The target is a DUF3870 domain-containing protein from Fusobacteriaceae.

Target sequence: MGKSVLVTGYSKVPAKTSAADIYSVMGICMEIDVESGYILEADCTLVTELSKNYVIGLLKGENINDIAALEEKFRKGYQGSAKKALVTGMKICHDRYLKALQNRKALEEETI

Starting minibinder sequence: SEESEEEIFKKVEIKLRMRVLAKRRARGLPDSDENLEIVFADDNKLITVKEFLKIAAKILASQ

Co-folded model of the target and the binder:
């Protein structure tokens, strides 16, 4: 049983409106195995269960360290209007995963 | 009118994290699992699930 971290990344999706600027928040949450970078679990804020489950299926079992391959998988596999926001959220998750590794290393060096 | 986007994003993140924790519970991994840490707050601080749930309860219930 290995150690994992839970990371989130979010961005705004501009809403189409004639009256006001309205934004939807697009978020991705991932549980990532610390040692390997494999995505063990994921969820996102897409509205329909079908679109949520499809995006989750693109993520689970993939390696966050292969960020370019994941971006391509999204570009080829997701055709919704939120594609750019999902890619941004995934990149934020990657950045936070890398920072979490650094924070764990620093703590281990200071305490044990 | 003037509610912070930061407050909205904070609540979205909390709800999303809770959904992933629920998926973990459905797979038999309890919230007390010490192998999971959460990247939380602006400085990417690592906190436990227990610490996260206490913070989340305050934010979601705040009056």
């Amino acid at each position: 049983m290995g150690k994992s971290v839970l990371v989130t990344g979010y961005s705004k999706v501009p809403a189409k409106t004639s009256a006001a600027d309205i934004y939807s928040v697009m978020g991705i949450c991932m549980e990532i195995d610390v040692e390997s970078g494999y995505i063990l679990e994921a969820d996102c804020t897409l509205v329909t269960e079908l679109s949520k489950n499809y995006v989750i299926g693109l993520l689970k079992g993939e390696n966050i360290n292969d960020i370019a391959a994941l971006e391509e998988k999204f570009r080829k596999g997701y055709q919704g209007s939120a594609k750019k926001a999902l890619v941004t959220g995934m990149k934020i998750c990657h950045d936070r995963y890398l920072k979490a590794l650094q924070n764990r290393k620093a703590l281990e060096e200071e305490t044990i | 009118s003037e509610e912070s986007e930061e407050e909205i994003f904070k609540k979205v993140e909390i709800k999303l994290r809770m959904r992933v924790l629920a998926k973990r519970r459905a797979r038999g991994l309890p919230d007390s699992d010490e192998n999971l840490e959460i990247v939380f707050a602006d400085d990417n601080k690592l906190i436990t699930v227990k610490e996260f749930l206490k913070i989340a309860a305050k934010i979601l219930a705040s009056q």

All structures and binding effects described here are computed predictions rather than experimental measurements.

## Round 1

With the binder mutations F9A/L36P/V39A, the modelled interface deteriorates sharply. In the binder's first helix, Ala9 no longer reaches target Lys12 or Val25. In its first strand, Pro36 loses target Ser4, Val5 and Leu6, and the backbone pairing with the target shifts. Proline lacks a backbone NH and may distort the strand, although the alanines also remove nonpolar surface.

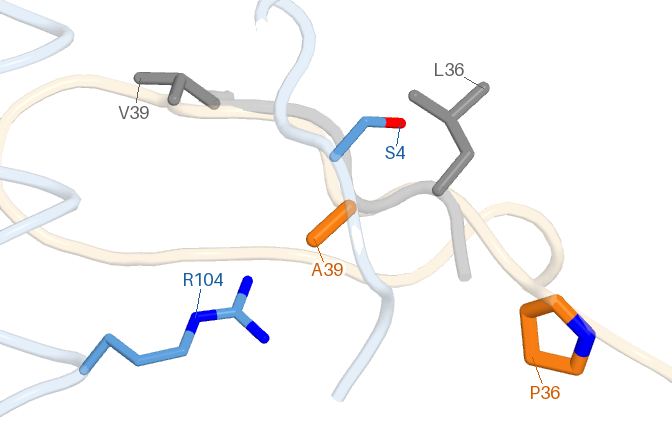
V39A and L36P near target Ser4 and Arg104, with the old binder overlaid on the new pose (old side chains gray, new ones orange, target residues blue). In every panel, a dashed line is a polar contact in that particular model; the discussion ignores those that don't recur across predictions.

## Round 2

E37Q/N44R leaves the modelled interface essentially unchanged. Binder Gln37 preserves the strand pairing and replaces a salt bridge to target Arg104 with a hydrogen bond. Binder Arg44 loses target Lys99 but keeps its backbone bond to target Asn103. The retained hydrogen bonds may explain the tolerance.

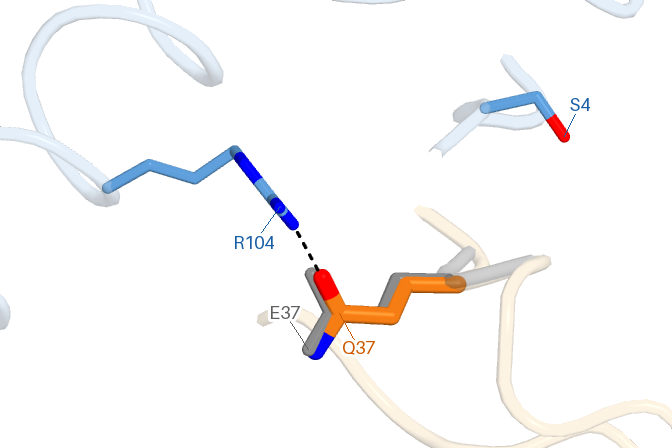
E37Q beside target Ser4 and Arg104.

## Round 3

I8W/V12Y/V20Q causes a large deterioration of the modelled interface. The aromatic residues extend the helix's contacts to target Tyr23 and add hydrogen bonds to target Gly27 and Thr45. However, binder Gln20 loses target Glu41, and binder Leu16 loses target Asp43 and Cys44. The added bulk may displace the helix, or polar glutamine may suit target Leu6 and Cys29 poorly.

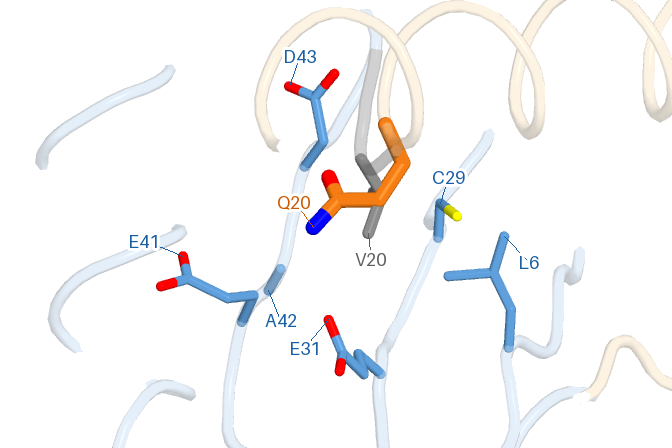
V20Q among target Leu6, Cys29 and Glu41.

## Round 4

N44K/L46S, in the binder's second strand, makes the modelled interface deteriorate. Lys44 gives up the contact with target Lys99 and the backbone bond to target Asn103. Ser46 lacks leucine's light contacts around target Val5 and Ala100, so either mutation could loosen this strand.

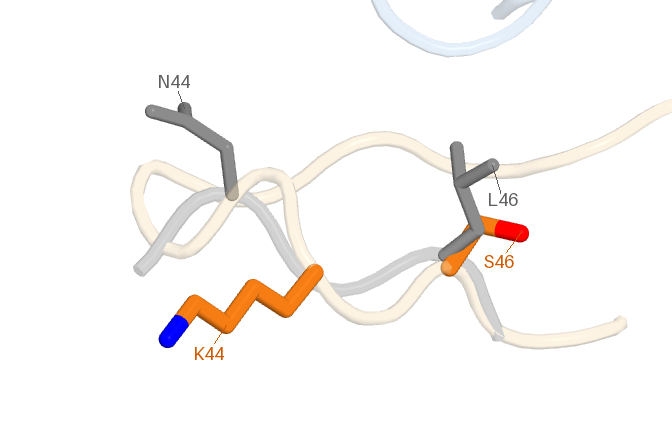
N44K and L46S, with the old binder overlaid on the new pose.

## Round 5

After L16Y/R24N/R27N, the modelled interface deteriorates so severely that the binder cannot be placed reliably. Binder Leu16 originally lies against target Gly27 to Cys29 and Asp43 to Thr45, where tyrosine may not fit. The mutations also remove arginines that pair with target Glu31 and Glu41, another plausible cause.

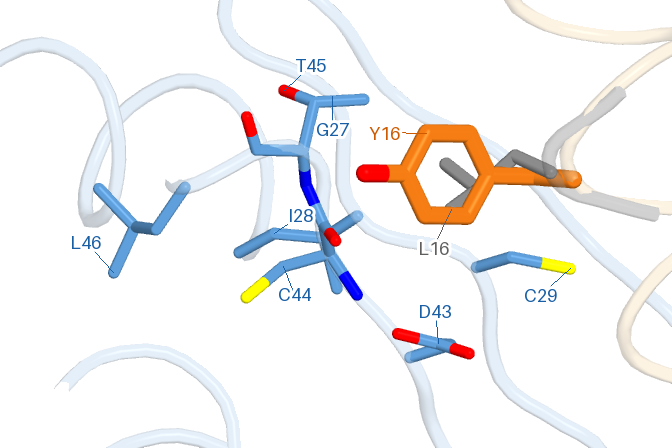
L16Y overlaid on the earlier pose, near target Gly27, Cys29 and Thr45.

## Round 6

With E5Q/V20S, the modelled interface deteriorates. Neutral Gln5 cannot keep the binder's salt bridge to target Lys12. Binder Ser20 still meets target Leu6 but loses Cys29 and Glu41, suggesting that a small polar side chain underfills this site.

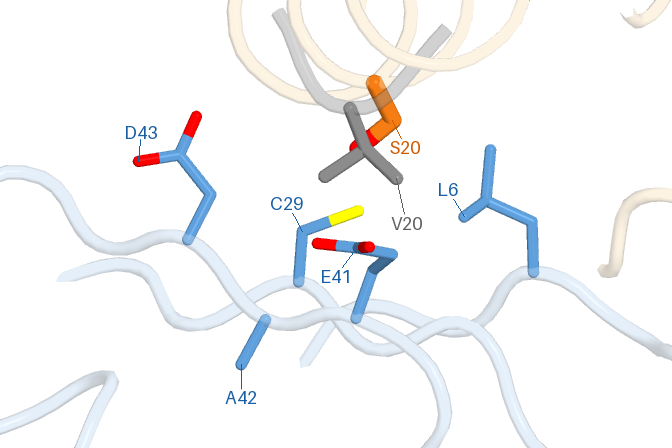
V20S near target Leu6, Cys29 and Glu41.

## Round 7

R19Q/K23E/E37R also leads to a deterioration of the modelled interface. The helix mutations remove salt bridges to target Glu41 and Asp43 and hydrogen bonds to the adjacent backbone. Binder Arg37 keeps the strand pairing but loses the salt bridge to target Arg104. Both charge reversals bring like charges together, which is probably unfavorable.

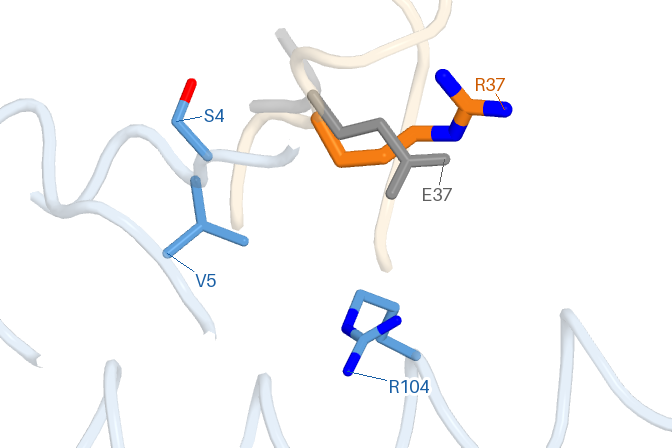
E37R beside target Ser4, Val5 and Arg104.

## Round 8

Under L16V/K23Q/L36V, the modelled interface holds steady. Binder Val16 reaches the same target residues as leucine, while Val36 only grazes the target strand. Binder Gln23 loses lysine's salt bridges but hydrogen-bonds to target Asp43 and the Ala42 backbone, which may compensate.

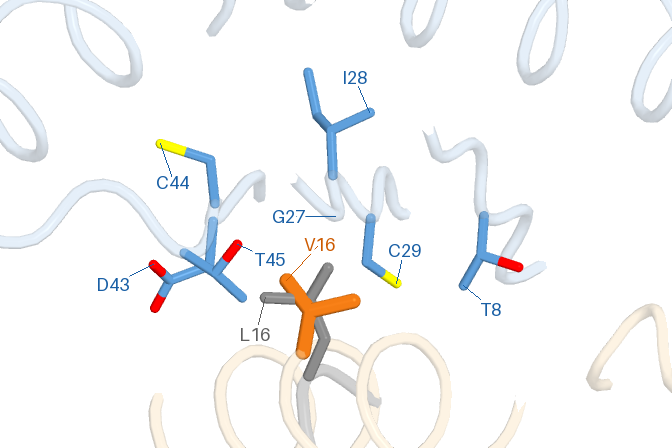
L16V against target Gly27 to Cys29 and Asp43 to Thr45.

## Round 9

V20Y/D43Y makes little difference to the modelled interface. Binder Tyr20 keeps valine's partners and adds a hydrogen bond to target Glu31, while binder Tyr43, in a loop, makes no lasting contact. Binder Arg19, Lys23 and Arg24 lose some packing, possibly offsetting the gain.

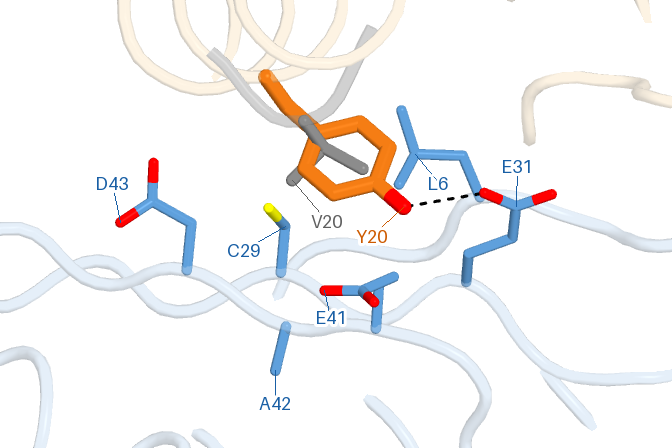
V20Y among target Leu6, Cys29, Glu31 and Glu41.

## Round 10

With V20L/E37D, the modelled interface is again about the same. Binder Asp37 preserves the strand pairing and the salt bridge to target Arg104. Binder Leu20 additionally reaches target Met30, Glu31 and Ala42; the contacts do not explain why this brings no benefit.

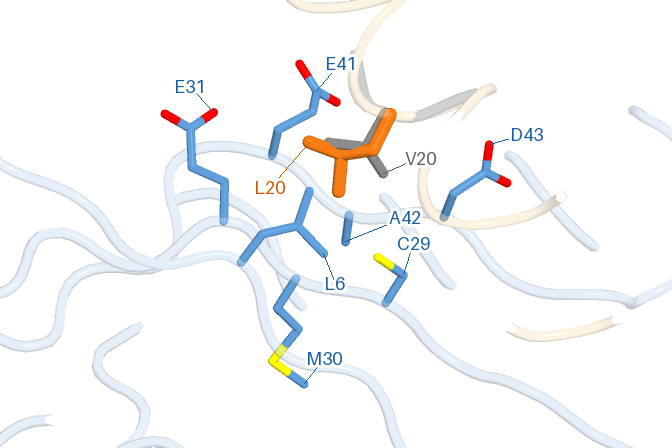
V20L near target Leu6, Met30, Glu31 and Ala42.

## Round 11

I8V/N35F makes the modelled interface deteriorate, and the starting sequence remains the best design so far. Binder position 8 stays peripheral. In the binder's loop, Phe35 keeps its backbone pairing with target Ser4 but exchanges target Lys3 for Met1. Neighboring binder Leu36 loses target Leu6, suggesting a disturbance at the start of the strand.

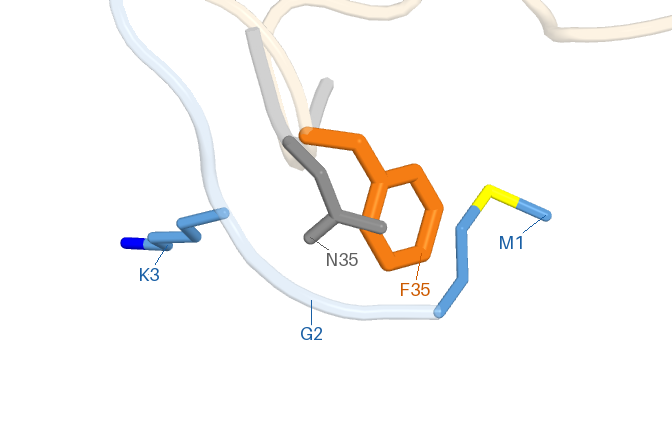
N35F beside target Met1, Gly2 and Lys3.

## Round 12

With R17V/V20I/V39L, the modelled interface improves, and this variant becomes the best design so far. Binder Val17 makes less contact than arginine but removes a positive charge near target Arg96. Binder Ile20 extends to target Ala42 and Asp43, while Leu39 retains valine's contacts. Reduced repulsion and fuller packing are plausible causes, though neither is isolated.

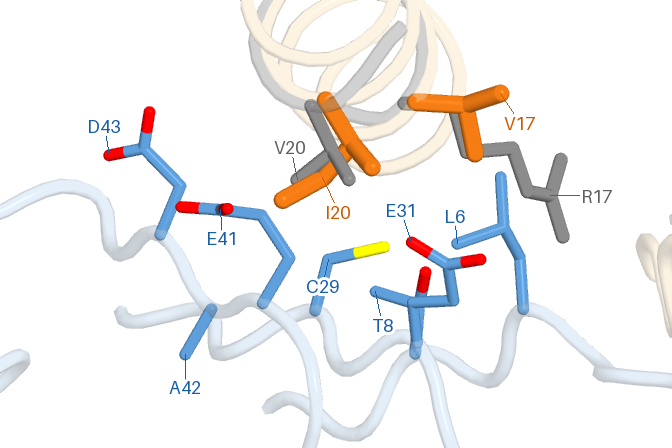
V20I and R17V near target Leu6, Thr8, Cys29 and Ala42.

## Round 13

When L16F/L29P/E37Q is added to that design, the modelled interface deteriorates. Binder Phe16 loses target Gly27 and Ile28, and binder Arg19 loses its bond to the target Cys44 backbone. Binder Pro29 gives up only a marginal contact. Because E37Q is tolerated in round 2, a poorly fitting ring at position 16 is a likely contributor.

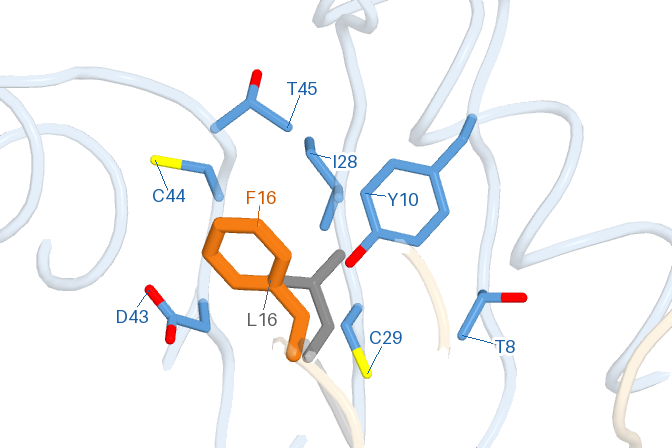
L16F among target Ile28, Cys29, Asp43 and Thr45.

## Round 14

K23P/L46Y produces a marked deterioration of the modelled interface. Binder Pro23 loses lysine's interactions with target Glu41, Ala42 and Asp43, and binder Ile20 and Arg27 also lose target Glu41. This is consistent with proline distorting the helix. Binder Tyr46 bonds to the target Ala100 backbone but leaves target Asn103 and Arg104, so it may also contribute.

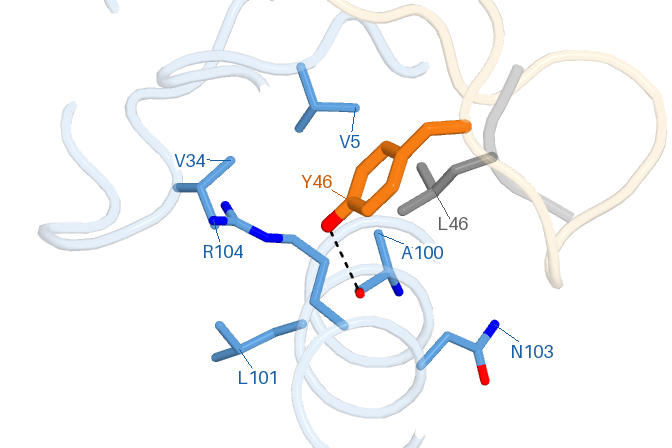
L46Y near target Val5, Ala100, Asn103 and Arg104.

## Round 15

E13Q/D33P improves the modelled interface, and both mutations join the best design so far. Binder Gln13 stays against target Thr8 without the former salt bridge to target Arg96. Binder Pro33 gains a backbone hydrogen bond to target Lys3, and binder Ile20 now reaches target Met30. Proline may steady the loop, but the two effects cannot be separated.

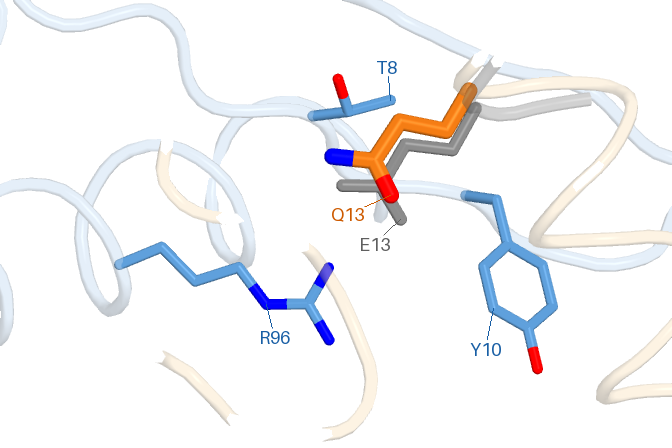
E13Q beside target Thr8, Tyr10 and Arg96.

## Round 16

Following R24F/P33V, the modelled interface deteriorates drastically, and no dependable complex is predicted. Phenylalanine cannot reproduce binder Arg24's salt bridge to target Glu31, and valine may loosen the loop near target Lys3. Both explanations rest only on the earlier structure.

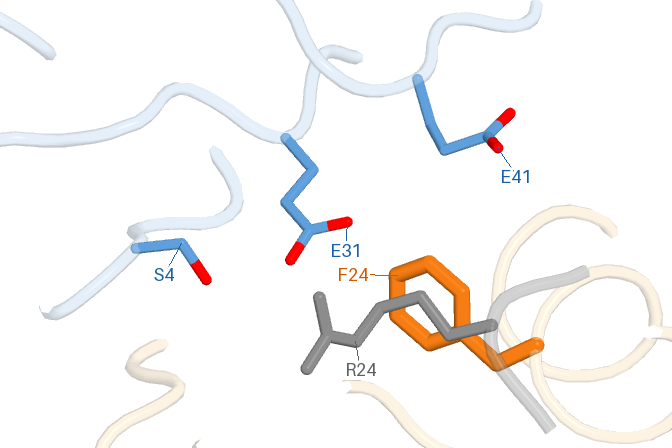
R24F near target Ser4, Glu31 and Glu41.

## Round 17

With Q13Y/E37M/L39I, the modelled interface deteriorates substantially. Binder Met37 keeps the backbone pairing but loses salt bridges to target Lys3 and Arg104. Binder Tyr13 still meets target Thr8, and Ile39 adds target Ala100. Losing a polar partner for the basic residues may matter, but the contacts do not fully explain so large a decline.

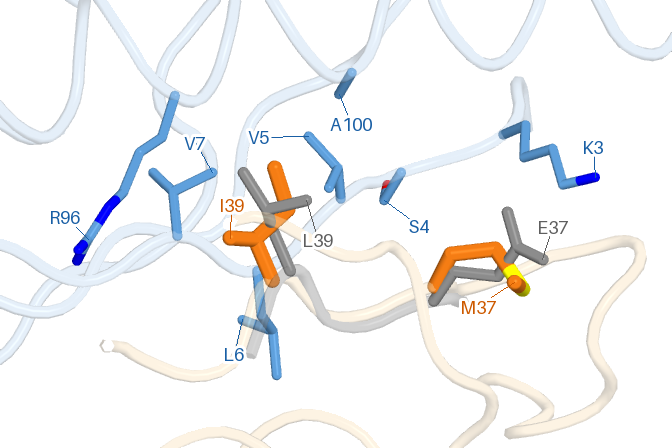
L39I and E37M near target Lys3, Val7, Ala100 and Arg104.

## Round 18

V12I/L21M has no appreciable effect on the modelled interface and is not carried forward. Binder Ile12 keeps target Val25 and adds Tyr10, while binder Met21, like leucine, only brushes target Leu6. These conservative helix mutations appear to leave the fit intact.

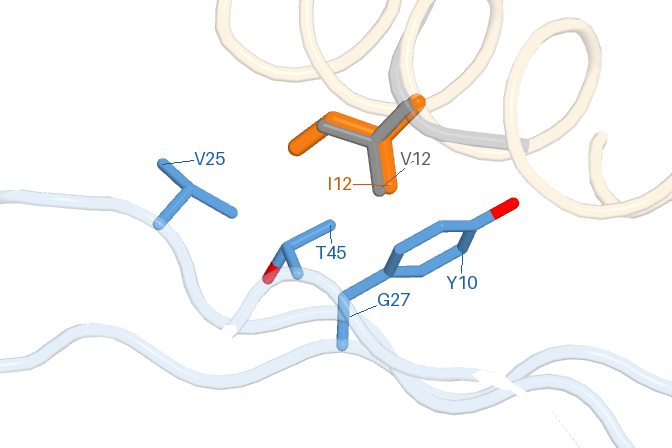
V12I beside target Tyr10 and Val25.

## Final design

The best design overall carries R17V/V20I/V39L from round 12 and E13Q/D33P from round 15. Its interface is confidently predicted and improves on that of the starting design.

Final sequence: SEESEEEIFKKVQIKLVMRILAKRRARGLPDSPENLEILFADDNKLITVKEFLKIAAKILASQ

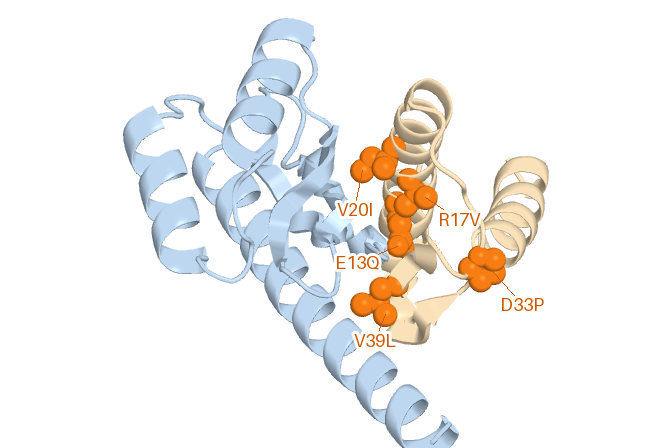
The final complex, with the target pale blue, the binder pale orange and side chains that differ from the start as orange spheres.

## What the predictions favor

Because every round combines mutations, preferences at single positions are inferences. The predictions favor a helix anchored by nonpolar residues at binder positions 16 and 20, around target Cys29. Position 16 suits leucine or valine. Position 20 carries isoleucine in the best design and tolerates valine, leucine or tyrosine. Binder Arg19, Lys23, Arg24 and Arg27 complement target Glu31, Glu41 and Asp43, with glutamine acceptable at position 23. Earlier in the helix, the favored binder keeps Glu5 against target Lys12 and Phe9 against target Tyr10, with neutral residues at 13 and 17.

The predictions also favor an intact binder strand at positions 36 to 39, paired with the backbone of target Ser4 and Leu6. It suits aliphatic side chains, except at 37, where an acid or glutamine can engage target Arg104. Binder Pro33, Asn35, Asn44 and Leu46 supply flanking contacts. Binder changes to avoid are aromatic rings at 16, serine or glutamine at 20, charge reversal at 23 or 37, methionine at 37, loss of Arg24, and proline within the contacting helix or strand.